# Fitting a nanobody to a RelE/ParE family toxin

A binder for this site on a Sphingomonas type II toxin-antitoxin RelE/ParE family toxin faced a mixed chemical problem. Nonpolar side chains and exposed strand backbone lay among arginines and aspartates, so covering the greasy surface also meant accommodating charges that prefer water.

Target sequence: MALIWTEGAIADLEHIRRYLGAIGRGAETRLAWAAIDTARRLDAYADHPAGCHDVALLRPFVLRVHGAGPTGFVLSVRQRGGAIR

Starting nanobody sequence: DVQLVESGGGLVQPGGSLRLSCAASGRTVGFYSMGWFRQAPGKAREFVVAIEPLASPPDAVSLEGRFTISRDNAKNTVYLQINSLRPEDTAVYYCASTDDYEGDLLREPDVWDYWGQGTLVTVSS

Predicted structure:
């Protein structure tokens, strides 16, 4: 699966990175590694469903991914369990 | 709602093998960390083995080698294969799931948000 990060997902990731950096304790570094490792695994994973699904990242954050044939779009980085309309 | 339902526990003889199942609903088992814990009578809950999201191949083996977690994505189910059973393996076994992907953090019970009700394994002495 070829993986494309949307501008929205990159913005989400940067926003969360800055938030975690203000808290300290290395959480922003753990987010960076989680994103890199998860992206690498998504690229190699063979059993992707079409359409939207969430993938574990770094608790409590998940990636929202849209599968479109041979291409996957990372749409957002979101907190699982938040209200969505 | 995420639900995890374990099955397959029972009475077994030492040296035998047993496979436990964990049927999941409310999330795809391949996209999240899945794990097995156990709790013997009078003991603290103990990490057994886990598998990270998107693992390929879809299995992992415990450090001691007797426990194997595996995934069946078509059935949205994870399994625990227990080999060379010993009386000290007698415990309630719990399936769990978390949004965290990091291997070392997965040993900590506090990282896991969803738990099954458990299935009892008794190894005769």
């Amino acid at each position: 699966m070829a993986l494309i990060w949307t501008e929205g997902a990159i913005a989400d990731l940067e926003h969360i990175r800055r938030y975690l950096g203000a808290i300290g304790r290395g959480a922003e570094t753990r987010l960076a590694w989680a994103a890199i490792d998860t992206a690498r695994r998504l690229d190699a994973y063979a059993d992707h469903p079409a359409g939207c699904h969430d993938v574990a990242l770094l608790r409590p954050f998940v990636l929202r991914v849209h599968g479109a044939g041979p291409t996957g779009f990372v749409l957002s980085v979101r907190q699982r369990g938040g209200a969505i309309r | 709602d995420v639900q995890l339902v374990e099955s397959g526990g029972g009475l077994v003889q030492p040296g035998g093998s047993l496979r436990l199942s964990c049927a999941a609903s409310g999330r795809t088992v391949g996209f999240y960390s899945m794990g097995w814990f156990r709790q013997a009578p009078g003991k603290a809950r103990e990490f057994v083995v886990a598998i990270e999201p998107l693992a390929s191949p879809p299995d992992a083996v415990s450090l001691e080698g007797r426990f194997t977690i595996s995934r069946d994505n078509a059935k949205n189910t994870v399994y625990l294969q227990i080999n060379s059973l010993r009386p000290e393996d007698t415990a309630v076994y719990y399936c769990a799931s978390t949004d965290d992907y990091e291997g070392d953090l997965l040993r900590e019970p506090d990282v896991w948000d969803y738990w099954g009700q458990g299935t009892l394994v008794t190894v005769s002495s």

All structures and binding effects here were predicted from modelled interfaces, not measured. Numbering runs sequentially along each chain, with no antibody scheme.

Initially, the binder's CDR1 loop lay against target residues 45 to 56, CDR2 met target Arg41, and CDR3 stretched from the target helix around Asp37 to Arg59 and Arg80. Each variant was made from, and compared with, the working design, meaning the best so far. All mutations were in the binder.

## Leucine 54 to proline, aspartate 99 to glutamate, tyrosine 101 to leucine

My read on this variant was a large predicted loss of affinity. Leu54 in CDR2 had rested on target Arg41, Leu42, Tyr45 and Val55. In CDR3, Asp99 had formed a salt bridge with target Arg80, and Tyr101 had hydrogen-bonded to target Asp37. No reliable pose emerged, and the damage could not be assigned to one mutation.

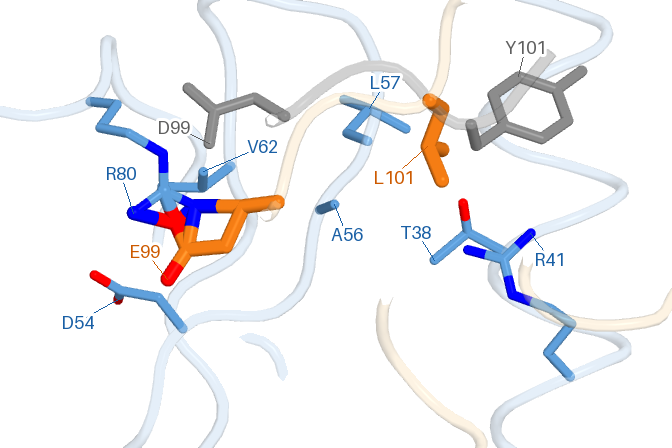
Aspartate 99 to glutamate and tyrosine 101 to leucine near target Arg41, Leu57 and Arg80, with old side chains gray, new ones orange and target residues blue. Dashes in these pictures mark polar contacts in a single prediction; the text counts only contacts that most of the models share.

## Phenylalanine 31 to proline, tyrosine 101 to lysine, leucine 105 to phenylalanine

Once these mutations were made, the predicted interaction was severely undermined, and its geometry became uncertain. Phe31 in CDR1 had lain against target Tyr45, Pro49, His53 and Val55, pairing its backbone with Ala56. Proline has neither an aromatic ring nor an amide hydrogen, which may have mattered, although the Tyr101 ring went too. Leu105 in CDR3 had only grazed target Arg30.

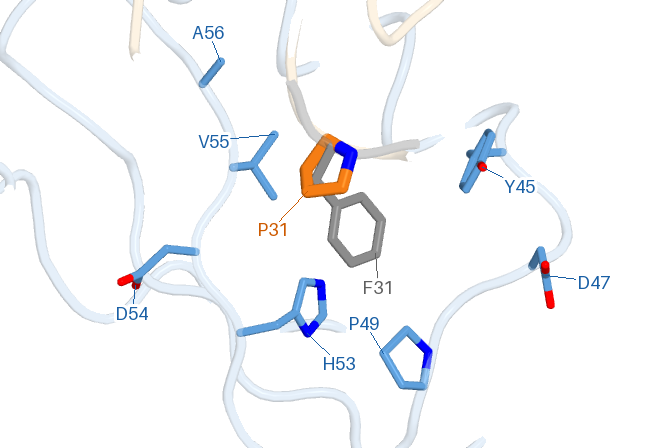
Phenylalanine 31 to proline, overlaid on the earlier pose, near target Pro49, His53 and Val55.

## Glycine 30 to isoleucine, aspartate 110 to tyrosine, valine 111 to aspartate

Introducing this trio raised the predicted affinity, and it became the working design. Ile30 in CDR1 packed against target Tyr45, which glycine had hardly reached, while Phe31 traded that contact for target His48. In CDR3, Tyr110 gained a backbone hydrogen bond to target Arg59, and Asp111 kept the one valine had made. Either the added nonpolar contact or the extra hold on Arg59 could have helped.

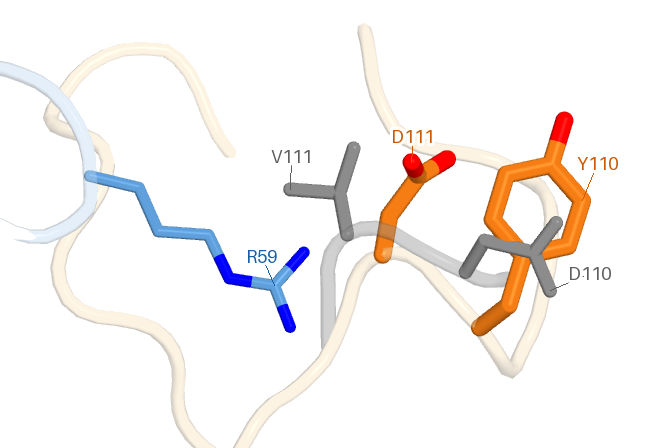
Valine 111 to aspartate and aspartate 110 to tyrosine beside target Arg59.

## Phenylalanine 31 to asparagine, proline 53 to glutamate

With this pair, the binder was expected to bind far less avidly, and it found no convincing placement. Asparagine offered a small polar amide where a ring had covered target Pro49 and Val55. Glutamate removed proline's rigidity from CDR2, where the backbone had hydrogen-bonded to target Arg41. Either could have been costly.

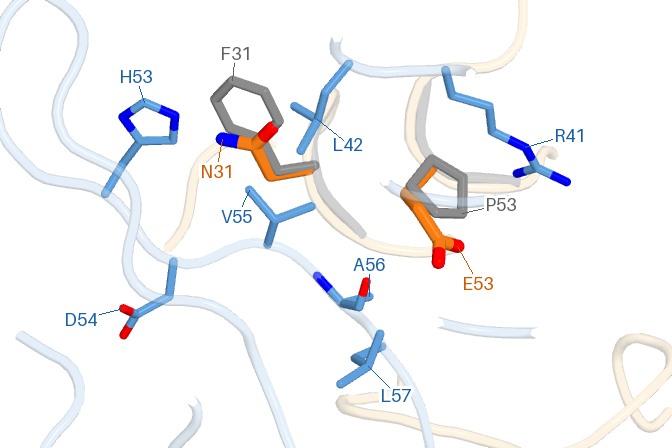
Phenylalanine 31 to asparagine and proline 53 to glutamate, overlaid on the earlier pose, near target Arg41 and Val55.

## Phenylalanine 31 to tyrosine

The call for this mutation was that predicted binding went up, and it was carried forward. Tyr31 kept the packing on target Pro49, His53 and Val55 and the backbone pairing with Ala56, while reaching Leu42 and hydrogen-bonding to His48. Binder Thr28 and Asn73 also gained hydrogen bonds, to target His53 and Tyr45 respectively. The hydroxyl apparently supplied a polar partner without sacrificing the ring's fit.

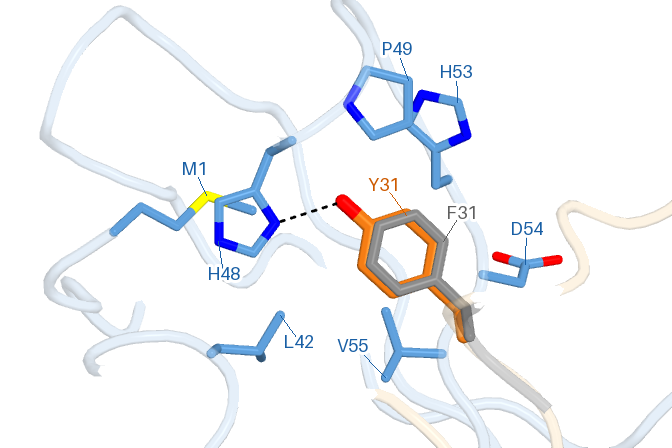
Phenylalanine 31 to tyrosine among target Leu42, His48, Pro49 and Val55.

## Aspartate 100 to tyrosine, tryptophan 112 to tyrosine

I read these CDR3 mutations as a steep drop in predicted affinity. Both positions met target Arg59 much as before, but binder Asp99 lost its backbone bond to target Leu57 and its packing on Arg59 and Pro60. A new hydrogen bond from binder Thr98 to Arg59 did not compensate. The loop had probably been unsettled, and an acid beside the arginine was gone.

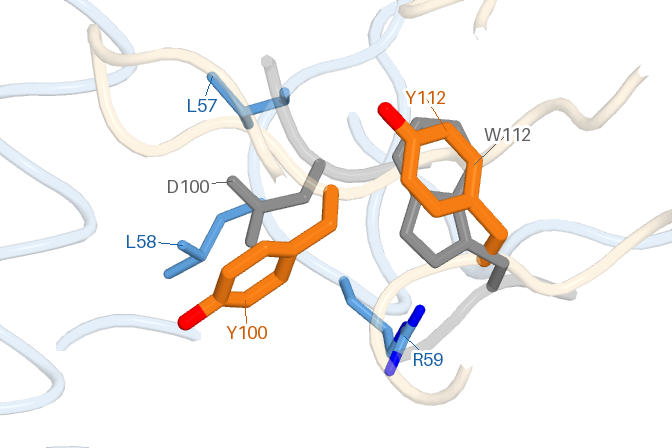
Aspartate 100 to tyrosine and tryptophan 112 to tyrosine near target Leu57 and Arg59.

## Tyrosine 31 to glutamine

Once glutamine was in place, the modelled interaction weakened drastically, leaving no trustworthy pose. Glutamine can hydrogen-bond, but it lacks the broad face that had covered target Leu42, Pro49 and Val55. This single mutation suggested that polarity could not substitute for the ring.

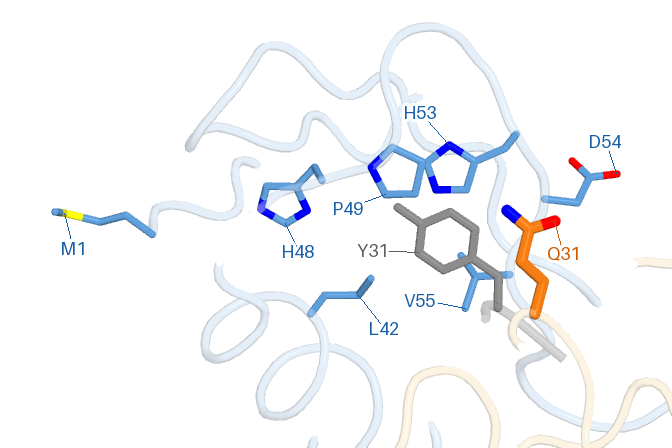
Tyrosine 31 to glutamine near target Leu42, His48 and Pro49.

## Isoleucine 30 to lysine, tyrosine 32 to tryptophan, tyrosine 114 to aspartate

Introducing these mutations lowered the predicted affinity sharply, and the complex could not be modelled with confidence. Lysine put a charge where Ile30 had met target Tyr45. Tryptophan may have been too bulky to replace Tyr32, which had lain on target Asp54 and Ala56 and hydrogen-bonded to the Asp54 backbone. Tyr114 in CDR3 had only brushed target Arg80.

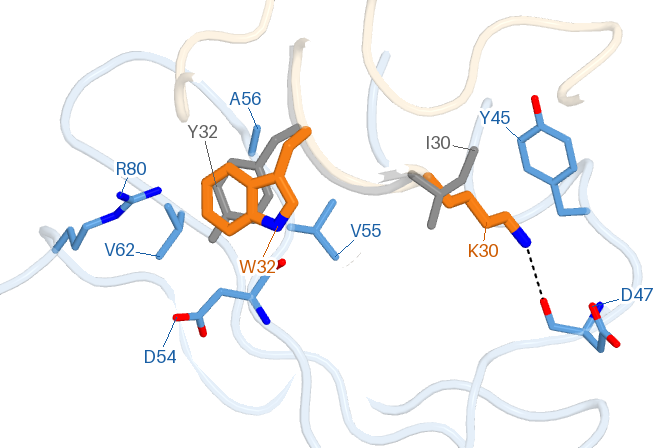
Tyrosine 32 to tryptophan and isoleucine 30 to lysine near target Tyr45, Asp54 and Ala56.

## Glutamate 52 to aspartate, aspartate 99 to tyrosine

With these mutations, the binder was predicted to hold the target much less avidly, and no dependable pose remained. Shortening Glu52 in CDR2 threatened its salt bridge with target Arg41. Tyrosine removed the charge facing target Arg80 and may have crowded the place where the binder paired with the target's Leu57 backbone.

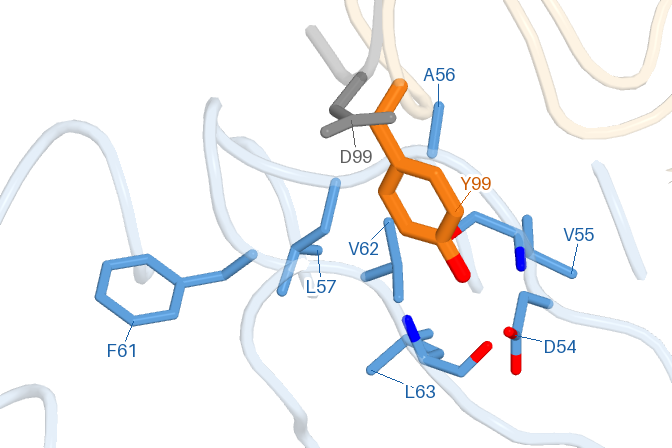
Aspartate 99 to tyrosine, overlaid on the earlier pose, near target Ala56, Leu57 and Val62.

## Tyrosine 31 to histidine, tyrosine 32 to valine, aspartate 99 to proline

Here the call was that computed binding fell a long way. The binder shifted: His31 retained only target Pro49, Val32 had no stable partner, and Pro99 merely skimmed the target. The backbone bonds to target Ala56 and Leu57 both vanished. Proline's inability to donate such a bond plausibly contributed, alongside the smaller CDR1 side chains.

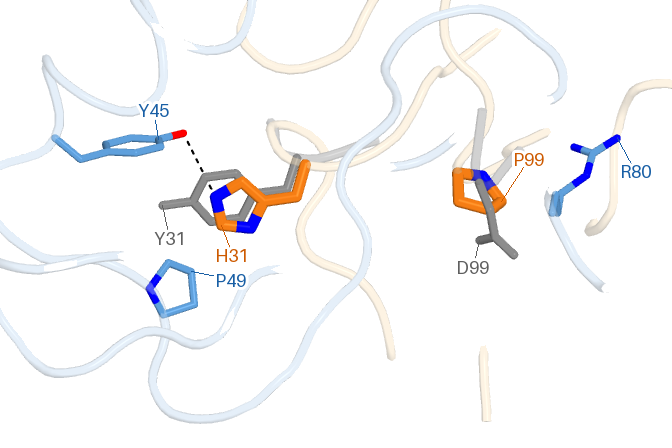
Aspartate 99 to proline and tyrosine 31 to histidine near target Tyr45, Pro49 and Arg80, with the old binder overlaid on the new pose.

## Isoleucine 30 to valine, aspartate 113 to glutamate

My reading was no real difference in predicted affinity, so the working design stayed. Val30 still packed against target Tyr45 and added Pro49. Glu113 in CDR3 kept the salt bridge to target Arg59 but lost the one to Arg80. Binder Asp111 gained a salt bridge to Arg59 as Tyr110 lost its backbone bond there, so gains and losses seemed to cancel.

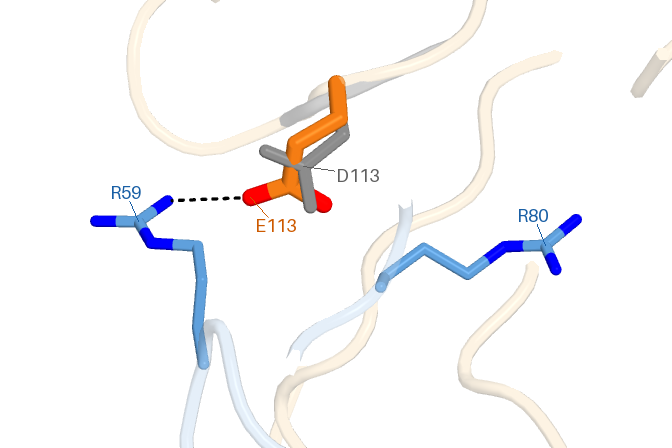
Aspartate 113 to glutamate beside target Arg59 and Arg80.

## Tyrosine 32 to phenylalanine, aspartate 99 to serine

Once both mutations were made, the predicted interaction strengthened, and this became the working design. Phe32 gave up the hydrogen bond to target Asp54 but extended its packing to Val55 and Val62. Ser99 kept the backbone bond to target Leu57 while shedding aspartate's packing and its salt bridge to Arg80. That bridge was evidently dispensable here, and the less polar pair may have better suited the strands' nonpolar face.

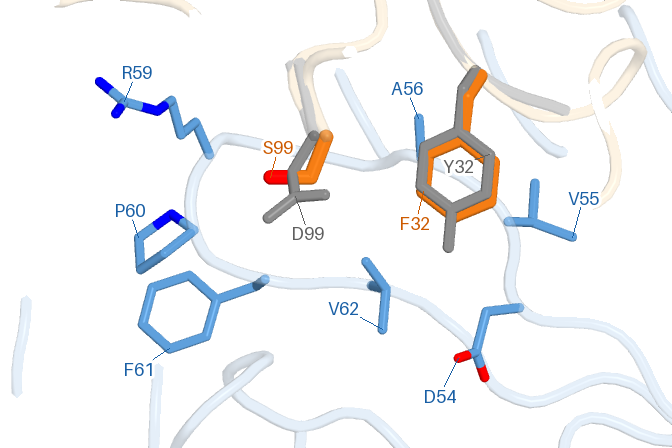
Aspartate 99 to serine and tyrosine 32 to phenylalanine near target Asp54, Val55 and Val62.

## Arginine 27 to lysine, phenylalanine 32 to lysine, tyrosine 110 to threonine

Introducing this set reduced the predicted affinity. Lys27 in CDR1 formed a salt bridge with target Asp54 but sat near the like charges of Arg64, Arg78 and Arg80. Lys32 made only glancing contact where phenylalanine had packed, while Thr110 preserved the backbone bond to target Arg59. Repulsion and lost packing were both plausible causes.

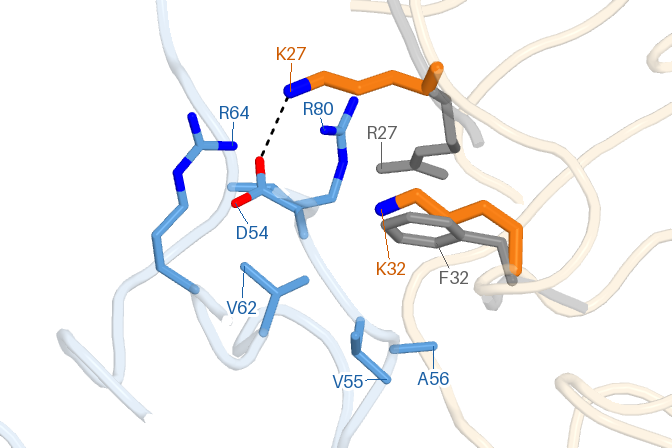
Phenylalanine 32 to lysine and arginine 27 to lysine near target Asp54, Arg64 and Arg80.

## Phenylalanine 32 to asparagine, glutamate 52 to aspartate

With this pair, the binder was expected to bind about as before, and neither mutation was kept. Asn32 exchanged the ring's packing for a hydrogen bond to the target's Asp54 backbone, and Asp52 lost the salt bridge to target Arg41. Binder Ser99 gained a hydrogen bond to the target's Arg80 backbone, perhaps compensating. Neither the ring nor the bridge appeared essential.

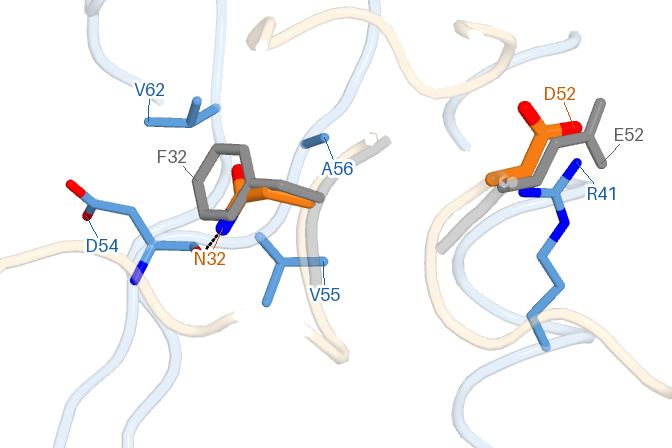
Phenylalanine 32 to asparagine and glutamate 52 to aspartate near target Arg41 and Asp54.

## Tyrosine 31 to histidine

The call for histidine alone was that predicted binding went down. It preserved the hydrogen bond to target His48 and most other contacts, but no longer reached Leu42. A smaller, more polar ring presumably filled this spot less well, even though binder Tyr101 gained a hydrogen bond to target Asp37.

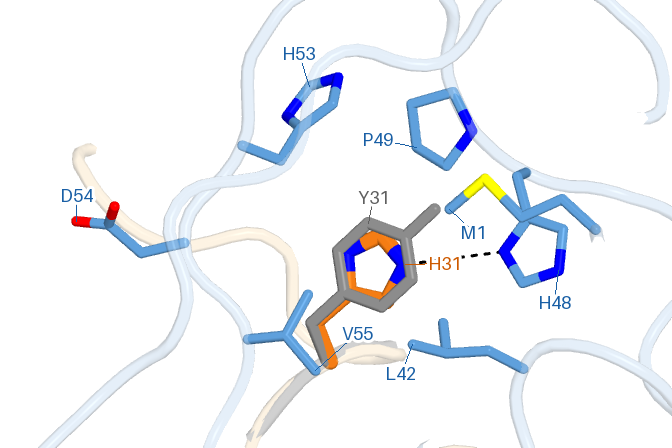
Tyrosine 31 to histidine among target Leu42, His48 and Pro49.

## Isoleucine 30 to arginine, tyrosine 101 to phenylalanine

I read this variant as a probable loss of predicted affinity. Arg30 left target Tyr45 for Pro49 and a salt bridge with Asp47, and binder Thr28 lost its packing on target His53. Phe101 kept tyrosine's contacts and added target Trp33. The contacts did not clearly explain the decline, though an exposed salt bridge can be a poor trade for nonpolar packing.

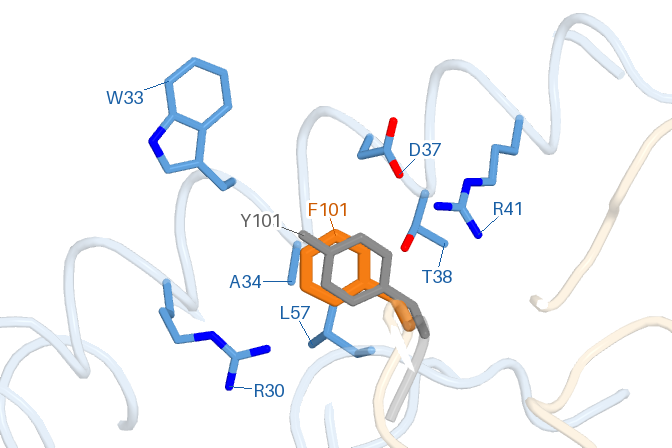
Tyrosine 101 to phenylalanine near target Trp33, Ala34, Asp37 and Leu57.

## Arginine 27 to tyrosine

Once tyrosine was installed, the predicted interaction was essentially preserved, and the working design stood. Both side chains scarcely reached target Arg80, so removing the positive charge probably relieved little repulsion. Binder Phe32 lost contact with target Val55 without evident cost.

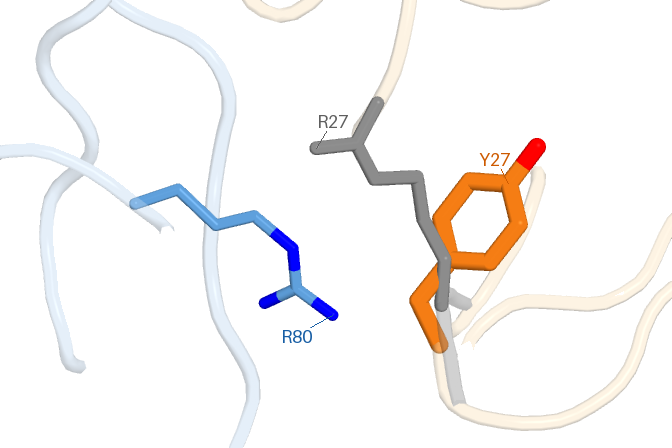
Arginine 27 to tyrosine near target Arg80.

## Tyrosine 31 to phenylalanine, tyrosine 101 to arginine, tyrosine 114 to leucine

Introducing these mutations lowered the computed affinity. Phe31 lost the hydrogen bond to target His48, reversing an earlier gain. Arg101 formed a salt bridge with target Asp37 but lost its packing on Leu57 and approached the positive Arg41, a likely penalty. Leu114 made no lasting contact, and binder Asp113 lost its salt bridge to target Arg59.

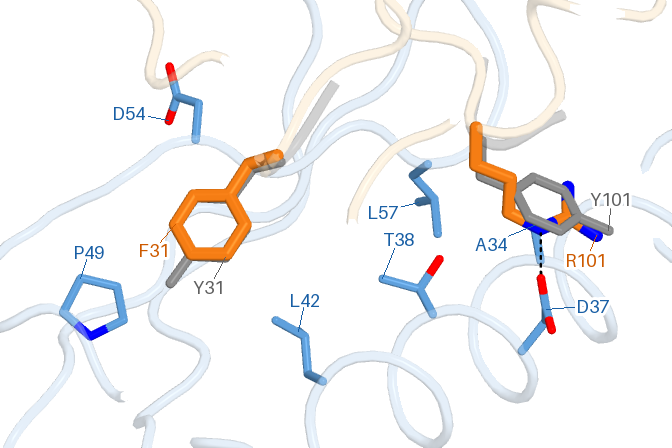
Tyrosine 31 to phenylalanine and tyrosine 101 to arginine near target Asp37, Leu42 and Leu57.

## Glutamate 102 to aspartate

With aspartate, the binder was predicted to bind just as before, and the mutation was not adopted. The shorter CDR3 side chain withdrew from the like charge of target Asp37 but found no partner. Any repulsion had apparently been mild.

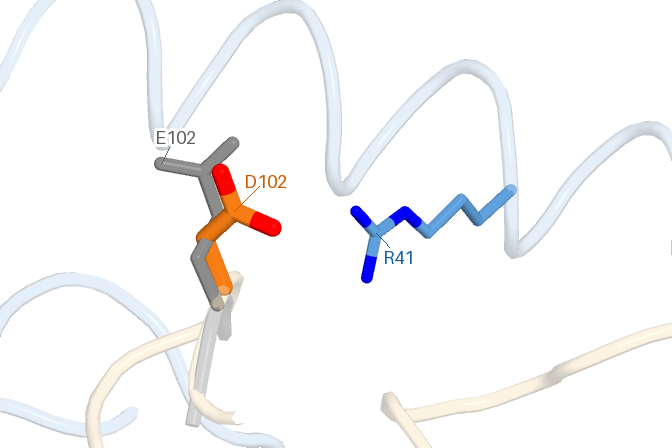
Glutamate 102 to aspartate near target Arg41.

## The final design and what the target favored

The best design carried Ile30, Tyr31, Phe32, Ser99, Tyr110 and Asp111. Its modelled interface was confident, and its predicted binding was far better than at the start.

Final nanobody sequence: DVQLVESGGGLVQPGGSLRLSCAASGRTVIYFSMGWFRQAPGKAREFVVAIEPLASPPDAVSLEGRFTISRDNAKNTVYLQINSLRPEDTAVYYCASTSDYEGDLLREPYDWDYWGQGTLVTVSS

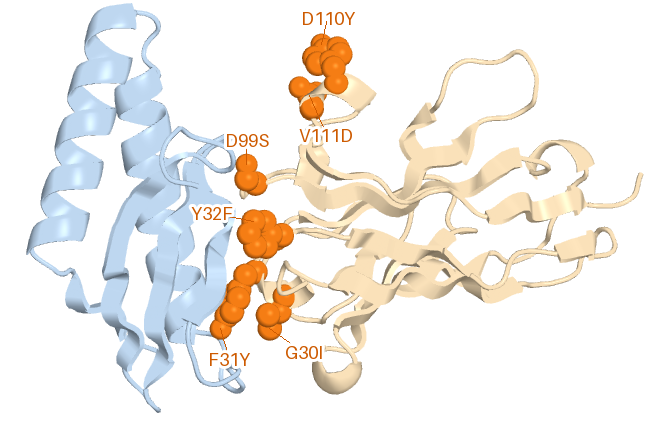
The final complex, with the target pale blue, the binder pale orange and side chains that differ from the start as orange spheres.

The predictions most clearly favored tyrosine at binder position 31, covering target Leu42, Pro49 and Val55 while hydrogen-bonding to His48. Phenylalanine and histidine did less well, and glutamine far worse. Beside it, they favored a branched nonpolar residue at 30 against target Tyr45. Phenylalanine at 32 paired well with a small serine at 99, although asparagine at 32 was tolerated.

The favored designs also kept backbone pairing with target Ala56 and Leu57, Leu54 against target Leu42 and Tyr45, Tyr101 against the target helix, and an acid at 113 facing target Arg59. These features were never tested in isolation.

On the same combined evidence, the predictions argued against proline at the backbone-pairing positions 31 and 99, larger side chains at 99, and positive charges at 30, 32 or 101. New salt bridges did not ensure better predicted binding, and aromatic packing with intact backbone hydrogen bonds was the more dependable guide.